Designing a minibinder against a HEPN domain protein

A tryptophan on one of the target's helices is the landmark of this binding site, a broad aromatic ring amid small hydrophobic side chains and scattered charges. The target is a HEPN domain-containing protein from an unclassified member of Candidatus Micrarchaeota, and the sequence may cover just one domain of it.

Target sequence: MKRNLSDLLRDNEVKAVKPDEEQAKDCIAVAERDLKASLANLKMGEFDWAFAVAYNAMIQATRALMLAEGYAPVGEAHHKAVVDYAWMKLGASAEGEAEFFEHARKKRHHVVYDKAGTVTRREAEEALTHATKLVAAIKNKLKR

Starting binder, 68 residues: MRSPEEFLRERREELLRLIDRLSPEEALELIREVAREFYRRFEDSFGAMSEIGPLMVEFREKIERRRR

Structure prediction before any mutation:
Amino acid sequence: MKRNLSDLLRDNEVKAVKPDEEQAKDCIAVAERDLKASLANLKMGEFDWAFAVAYNAMIQATRALMLAEGYAPVGEAHHKAVVDYAWMKLGASAEGEAEFFEHARKKRHHVVYDKAGTVTRREAEEALTHATKLVAAIKNKLKR
Amino acid sequence: MRSPEEFLRERREELLRLIDRLSPEEALELIREVAREFYRRFEDSFGAMSEIGPLMVEFREKIERRRR
């Protein structure tokens, strides 16, 4: 069951902060650089890192949305809070991208194990595709 | 505790010193190991993770030039 904003605040996963449009723009710029770096790694056959960097682009774009809307993740579960925020805000309009984001969060733990969990080319391509769409969706939402 | 930026700077300097002394295969494995250690240590540091992609590209390009 996906949690709403009240749940995230109650569970101390996110906290209210002063909205920060400038930091939000910085996070988008980082996300866009990550998408370019992910593509470069993909072309070089570094599929694990193409995946990990695409995932970070999703994180950074969602952080931009959080900061613009006056929220920040709290505690050690930073990644889960960010993913849950994306689900809450984008699930109706970008359900596939939010769903993949949660999948990518779980899979990132295996990226460090060359021998057992090596990311395939297809998986890296899929991650970059979804990250690109998620970043675009968030940028559109931030135009409002 | 060592910041992500300090960790990468030191590792980058080390890689630059060693890359000419290693075979292409050894250099690639060293770079991957540095990236794995960084990821394990700093995966919850959002800003830090944006440094791995460019690092991998930089050193892979240096290694590919040596093969030519």
């Amino acid at each position: 069951m996906k949690r709403n904003l009240s749940d995230l605040l109650r569970d101390n996963e996110v906290k209210a902060v002063k909205p920060d449009e400038e930091q939000a723009k910085d996070c988008i710029a980082v996300a866009e650089r990550d998408l370019k770096a992910s593509l470069a790694n993909l072309k070089m056959g570094e599929f694990d890192w193409a995946f990990a960097v695409a995932y970070n682009a999703m994180i950074q774009a969602t952080r931009a949305l959080m900061l613009a809307e006056g929220y920040a993740p709290v505690g050690e579960a930073h990644h889960k809070a960010v993913v849950d925020y994306a689900w809450m805000k984008l699930g109706a309009s970008a359900e596939g991208e939010a769903e993949f984001f949660e999948h990518a969060r779980k899979k990132r733990h295996h990226v460090v194990y060359d021998k057992a969990g090596t990311v395939t080319r297809r998986e890296a391509e899929e991650a970059l595709t979804h990250a690109t769409k998620l970043v675009a969706a968030i940028k559109n939402k931030l135009k409002r | 505790m060592r910041s992500p930026e300090e960790f990468l700077r030191e590792r980058r300097e080390e890689l630059l010193r060693l890359i000419d002394r290693l075979s292409p295969e050894e250099a690639l494995e060293l770079i991957r190991e540095v990236a794995r250690e960084f990821y394990r240590r700093f995966e919850d540091s959002f800003g830090a993770m944006s440094e791995i992609g460019p690092l991998m590209v930089e050193f892979r390009e240096k290694i590919e030039r040596r093969r030519r």

Every structure and verdict on binding here comes from prediction, and nothing has been measured.

The binder meets the target through its second and third helices and the loop between them. Its Ala35, Tyr39, Ile52 and Met56 gather around that tryptophan, target Trp49, while its Phe46 lies against target Ile59 and Arg63. Each mutant alters the binder and is compared with the incumbent, the best design so far. Its mutations are carried forward only if it takes over.

1. What does Y39R/F46W/R60A do? Predicted binding is about unchanged, and the starting design stays. The larger ring at 46 reaches additional target residues, including Pro73, Glu76 and Val82. However, Arg39 lacks the tyrosine's packing against target Val111 and Val112, and Ala60 gives up a salt bridge to target Glu46. Gains and losses may cancel.

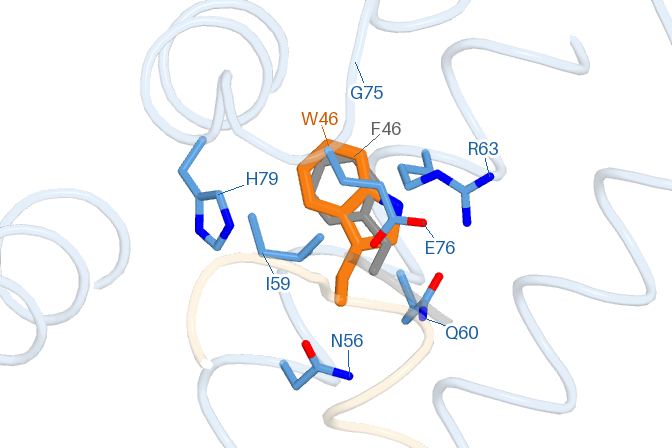
F46W beside target Asn56, Ile59, Gln60, Arg63, Gly75, Glu76 and His79, with the old side chain gray, the new one orange and target residues blue. Here and below, any dashes link polar atoms that lie close in one sampled model; only those that persist from model to model count as bonds in the text.

2. How does R40V/S50D fare? It is less likely to bind, by the model, which finds no reliable placement for it. In the incumbent, Arg40 rests on target Val112, and Ser50 hydrogen-bonds to target Asp34 and Asn56. An aspartate at 50 would set one negative charge beside another, a plausible cause, though the shorter Val40 could contribute.

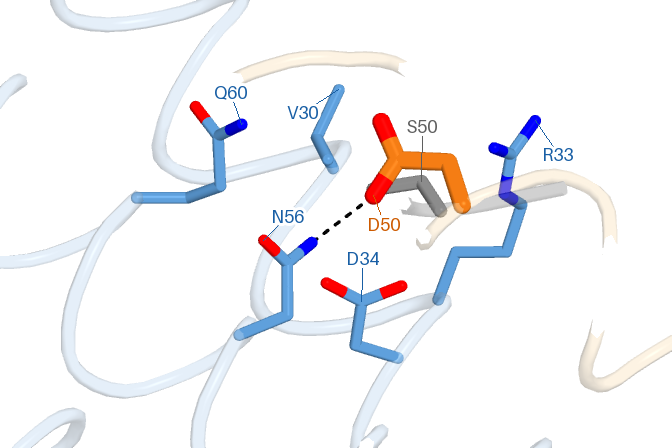
S50D with target Val30, Arg33, Asp34, Asn56 and Gln60.

3. What comes of F46N/V57D/E61F? The trio is predicted to diminish binding, and its position on the target is uncertain. Binder Phe46 and Val57 supplied nonpolar contact with target Ile59 and Ala40 respectively, and polar replacements probably suit those surfaces poorly. The effect of replacing Glu61, which lay against target Met44, cannot be separated out.

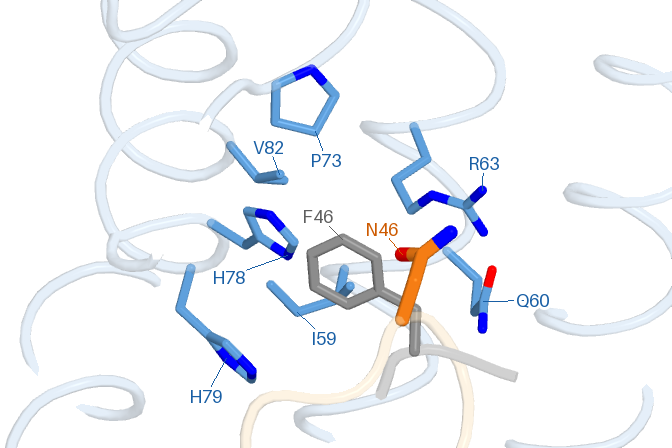
F46N overlaid on the incumbent's pose, near target Ile59, Gln60, Arg63, Pro73, His78, His79 and Val82.

4. Does R36E/S50G make a difference? The modelled interface deteriorates, leaving no trustworthy arrangement to inspect. Glutamate reverses the charge of binder Arg36, which leaned on target Val112. Glycine removes the hydroxyl available to target Asp34 and Asn56, and tends to loosen a helix. Either change could be responsible.

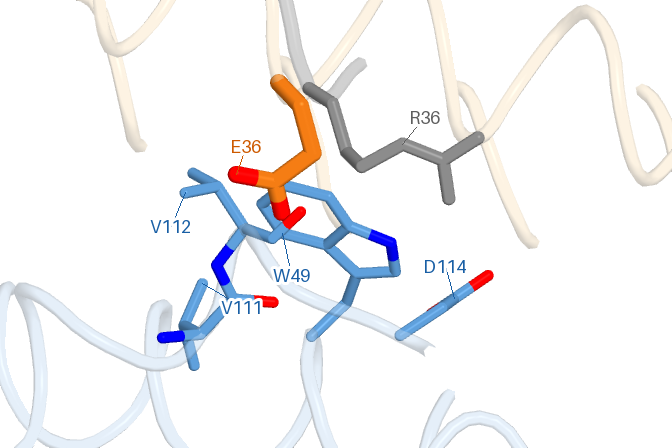
R36E superimposed on the incumbent's pose, with target Trp49, Val111, Val112 and Asp114.

5. What about F46W/V57I? The score finds little to choose between this mutant and the incumbent, which remains. Trp46 keeps target Ile59 and Arg63, adding Pro73 and Val82 but losing His79. Ile57 touches target Ala37 as well as Ala40. Both positions appear to accept a larger hydrophobic side chain, with no net benefit here.

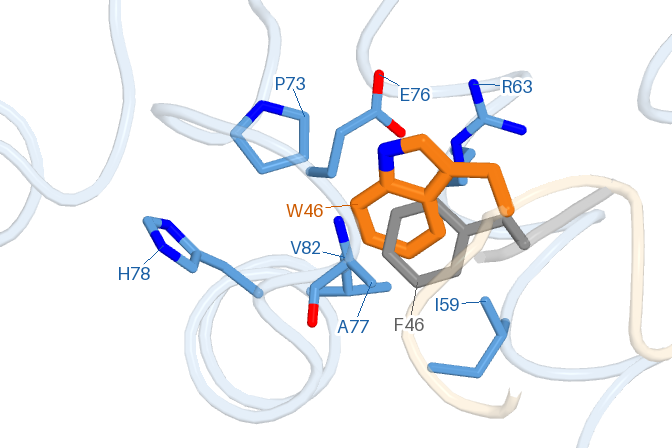
F46W among target Ile59, Arg63, Pro73, Glu76, Ala77, His78 and Val82.

6. Where does R36W/Y39H lead? It is predicted to impair binding, and the model cannot dock it with assurance. Binder Tyr39 spanned target Trp49, Val111 and Val112, which a smaller histidine may cover less well. Yet arginine at 39 was tolerated in mutant 1, so suspicion also falls on the bulky Trp36 beside target Val112.

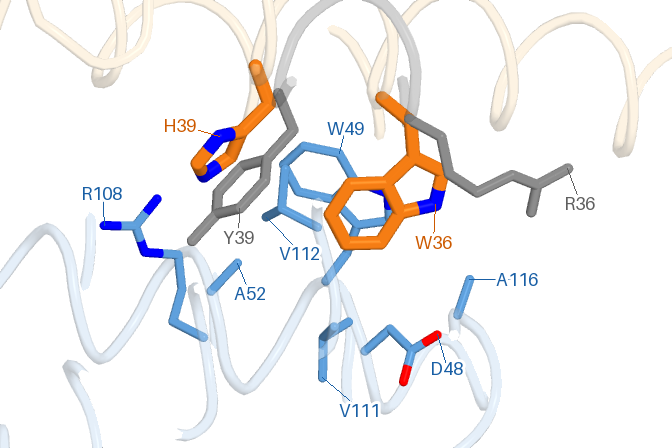
R36W and Y39H with target Asp48, Trp49, Ala52, Arg108, Val111, Val112 and Ala116.

7. How does M49Q/V57N compare? It is inferior by the score, with no dependable binding geometry. Binder Met49 only grazed target Asn56, while Val57 sat against target Ala40. Both become polar amides, which are costly to shield from water without hydrogen-bond partners. Position 57 may need to stay nonpolar, as the results with isoleucine and aspartate also suggest.

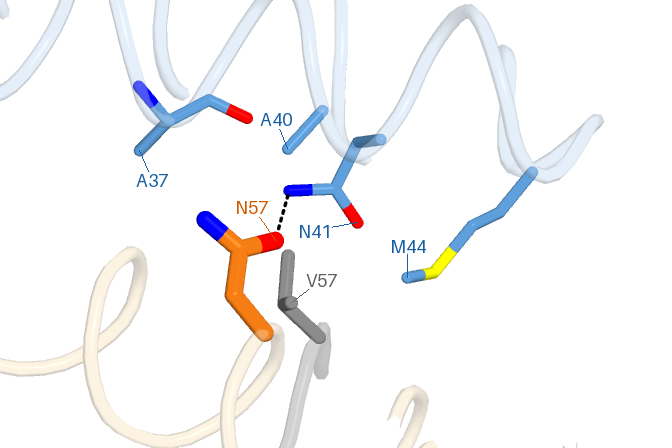
V57N near target Ala37, Ala40, Asn41 and Met44.

8. What happens with F46R/S50R? Binding is predicted to diminish sharply, and no convincing complex emerges. Arginine at 46 would bring a positive charge to where the ring lay against target Ile59 and Arg63. At 50, a long side chain would have to fit where serine bonded to target Asp34 and Asn56. Repulsion and crowding are both plausible.

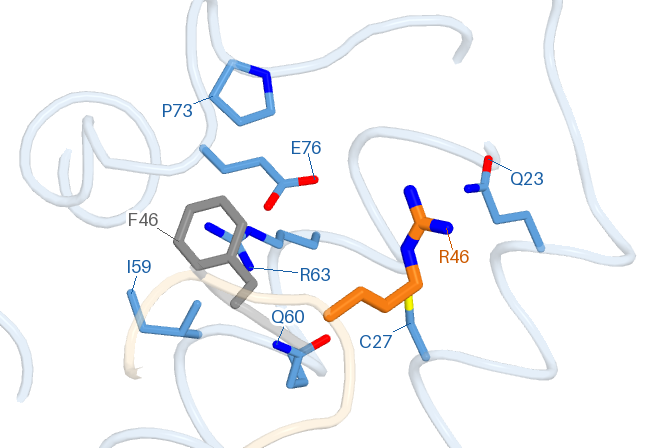
F46R with target Gln23, Cys27, Ile59, Gln60, Arg63, Pro73 and Glu76.

9. And R40H/R60M/E61N? The modelled interface is about as good as before, so the incumbent holds. Met60 still lies against target Met44 and Glu46, without the arginine's salt bridge or hydrogen bond. His40 and Asn61 only brush target Tyr113 and Met44 respectively. As in mutant 1, the salt bridge from position 60 seems dispensable.

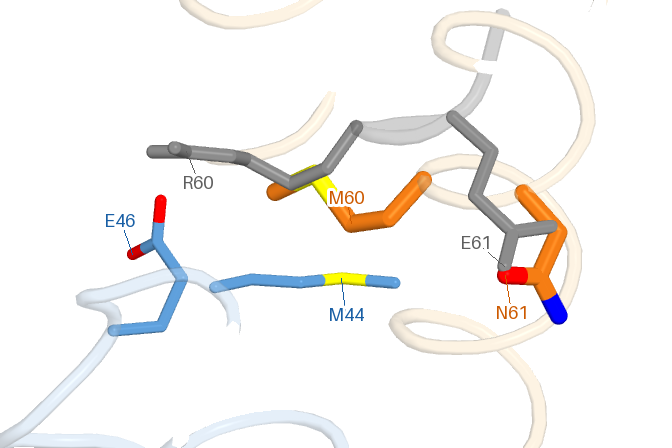
R60M and E61N beside target Met44 and Glu46.

10. What is the effect of D44F/M56A? This mutant is less likely to bind, by the model, and its placement is unresolved. Phenylalanine replaces the loop aspartate that hydrogen-bonded to target His79, while alanine cuts back the methionine lying against target Glu46 and Trp49. Losing either the polar link or the hydrophobic cover could explain the result.

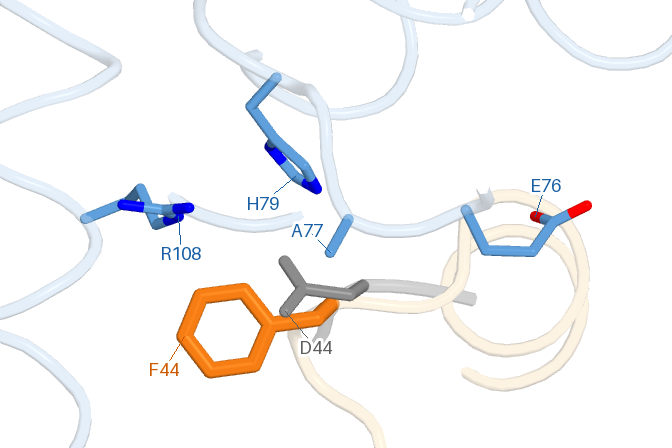
D44F near target Glu76, Ala77, His79 and Arg108.

11. What does P24K/P54D bring? It is predicted to boost binding and becomes the incumbent. Where Pro54 touched target Ala37, Asp54 forms a salt bridge with target Arg33. Binder Val57 also reaches target Asn41, although Ser50 loses its bond to target Asn56. The new charge pair is a likely contributor, and removing prolines may steady the helices, even though position 24 has no lasting contact with the target.

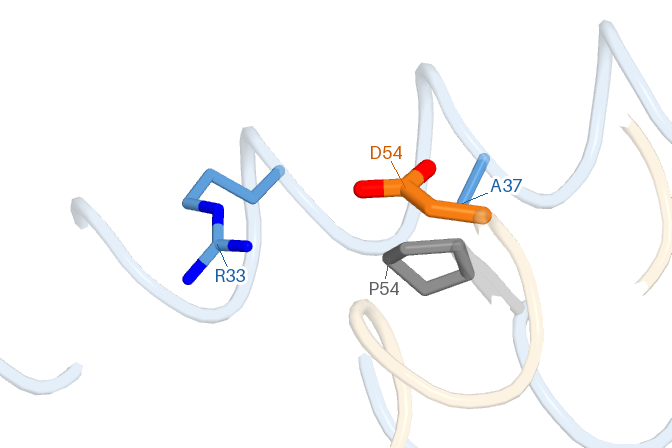
P54D with target Arg33 and Ala37.

12. How does E14Y/R41Q/F46W turn out? The modelled interface improves, and all three mutations are kept. Trp46 adds packing against target Pro73, Glu76, His79 and Val82, plus a backbone hydrogen bond to target Asn56. Binder Asp44 gains a salt bridge to target Arg108. Positions 14 and 41 lie off the interface. The wider ring may help, but it brought no net gain in mutants 1 and 5, so it cannot take sole credit.

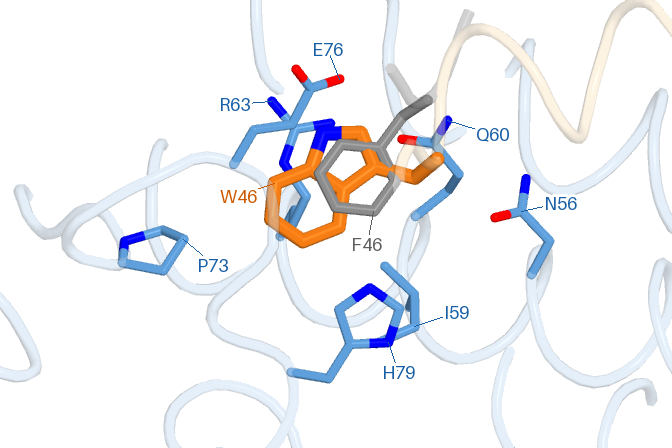
F46W surrounded by target Asn56, Ile59, Gln60, Arg63, Pro73, Glu76 and His79.

13. What follows from E33D/E61R? The pair is predicted to impair binding. Binder position 33 stays clear of the target, and Arg61 touches target Met44 just as the glutamate did, so these contacts do not explain the decline. Elsewhere, binder Tyr39 leaves target Trp49 and Asp44 loses its backbone bond to target His79, possibly reflecting a shift in fit.

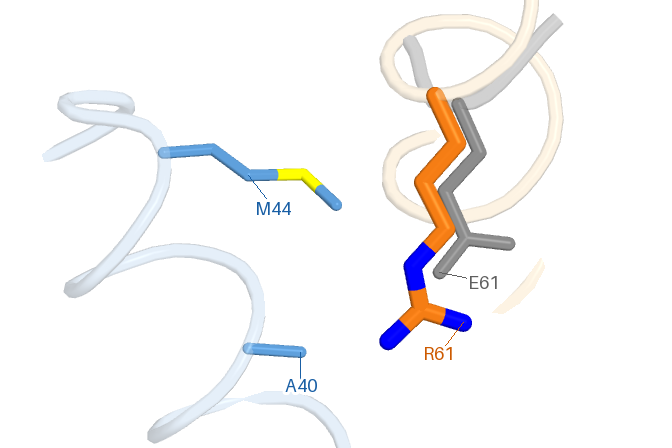
E61R next to target Ala40 and Met44.

14. How is M49T/R60K judged? It is far inferior by the score, and the model settles on no firm pose. In this incumbent, Met49 packs against target Trp49 and Asn56, a reach that short, branched threonine probably cannot match. Lysine may weaken the links from 60 to target Met44 and Glu46, but alanine and methionine were tolerated there, making M49T the likelier cause.

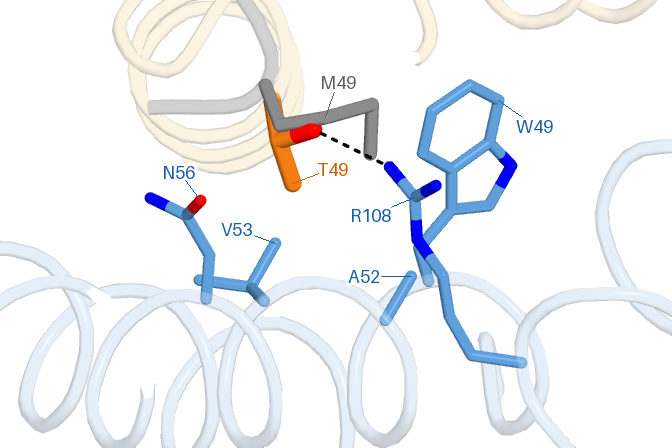
M49T with target Trp49, Ala52, Val53, Asn56 and Arg108.

15. What does D44G/E61R change? The mutant is much less likely to bind, by the model, and lacks a credible docked position. Glycine erases the salt bridge from binder Asp44 to target Arg108 and may loosen the backbone that bonded to target His79. E61R, beside target Met44, was also part of the decline in mutant 13 and may share the blame.

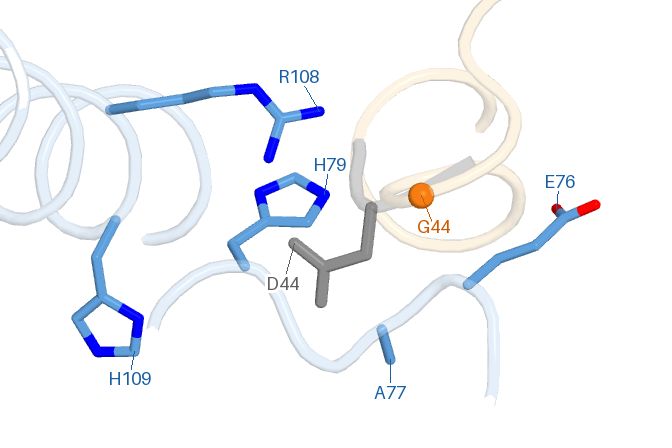
D44G near target Glu76, Ala77, His79, Arg108 and His109.

16. Where does E43P/K62E stand? Superior by the score, it takes over as incumbent. Pro43 gives up the glutamate's hydrogen bond to target His109, but binder Tyr39 now bonds to that histidine. Binder Trp46 gains a hydrogen bond to target Glu76, and Met49 reaches target Val53. Proline may stiffen the loop in a useful shape, though Glu62, away from the interface, could also matter.

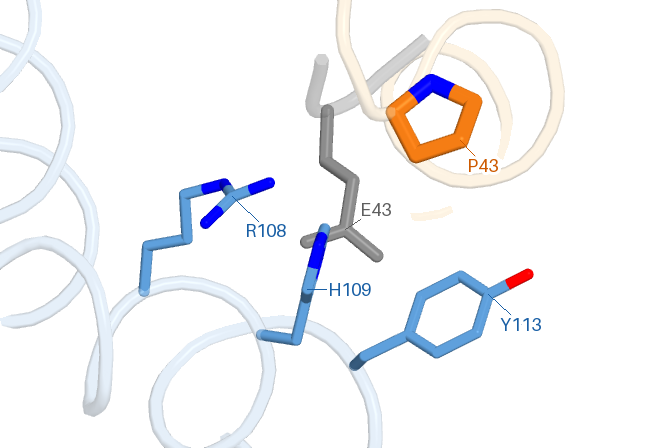
E43P beside target Arg108, His109 and Tyr113.

17. What results from R32H/A35K/D44N? The modelled interface deteriorates greatly. His32 loses the arginine's salt bridge to target Glu46, and Asn44 keeps only a hydrogen bond where aspartate paired with target Arg108. Lys35 gains a salt bridge to target Asp48, but binder Tyr39 parts from target His109 and Tyr113. The new charge pair apparently cannot offset the losses, and lysine may crowd target Trp49.

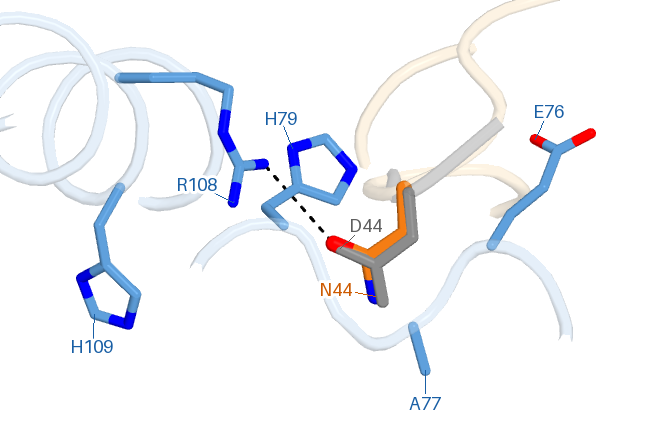
D44N with target Glu76, Ala77, His79, Arg108 and His109.

18. How does D44G/M56R perform? A steep fall in binding is predicted, with no reliable structure for the complex. Binder position 44 again loses the charge that engaged target Arg108. Arginine at 56 might seem a partner for target Glu46, but it replaces the methionine's nonpolar cover on target Trp49. Both positions have suffered when changed, though neither has been tested alone.

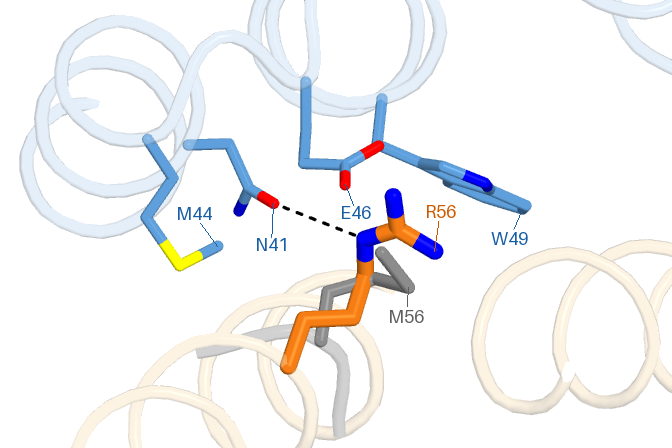
M56R near target Asn41, Met44, Glu46 and Trp49.

19. What does I31L/F38I do? It is predicted to improve binding and becomes the incumbent. Neither position makes sustained contact with the target, before or after. Binder Val57 picks up target Met44, while Tyr39 comes off target Trp49. These shifts hardly explain the gain, which may come from repacking within the binder.

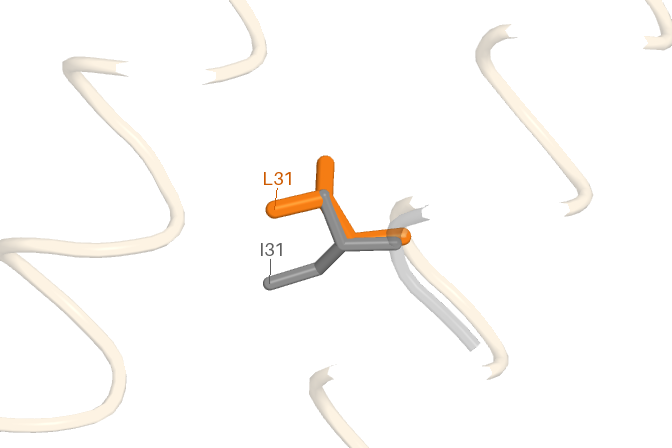
I31L, with no target residue close enough to be drawn.

The best design overall is mutant 19, which carries E14Y/P24K/I31L/F38I/R41Q/E43P/F46W/P54D/K62E. It is far superior to the start by the score, and its interface is predicted with confidence.

Final binder: MRSPEEFLRERREYLLRLIDRLSKEEALELLREVAREIYRQFPDSWGAMSEIGDLMVEFREEIERRRR

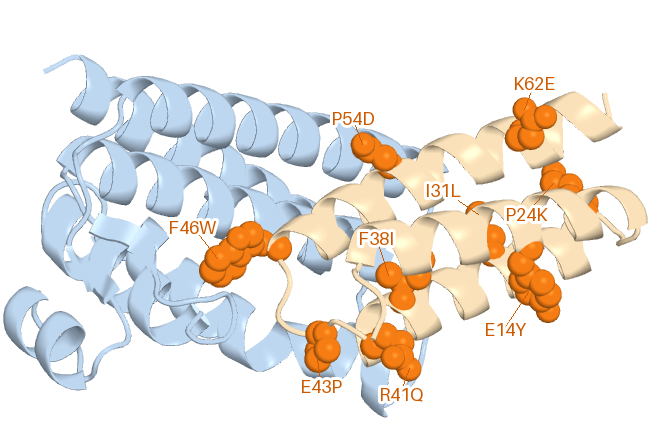
The whole final complex, with the target pale blue, the binder pale orange and side chains that differ from the start as orange spheres.

What does this target want from a binder? Since mutations always came in groups, each preference is an inference. The predictions favor nonpolar cover around target Trp49, supplied by binder Ala35, Met49, Ile52 and Met56, with valine or isoleucine at 57 against target Ala40. At binder position 46 they favor a large aromatic ring, with tryptophan spreading across target Ile59, Arg63, Pro73 and His79.

Around this packing, they favor well-matched polar groups: binder Asp44 for target Arg108, Asp54 for target Arg33, Arg32 for target Glu46, and a small Ser50 for target Asp34 and Asn56. Binder Tyr39 can link target His109, Val112 and Tyr113, helped perhaps by proline at 43. Binder position 60 looks more forgiving, and changes off the interface are worth exploring.

The predictions argue against polar or charged side chains at binder positions 46, 49, 56 and 57, against trimming the methionines at 49 and 56, and against replacing Asp44 or Ser50. They also suggest caution about replacing binder Arg36, enlarging Ala35 or putting arginine at 61.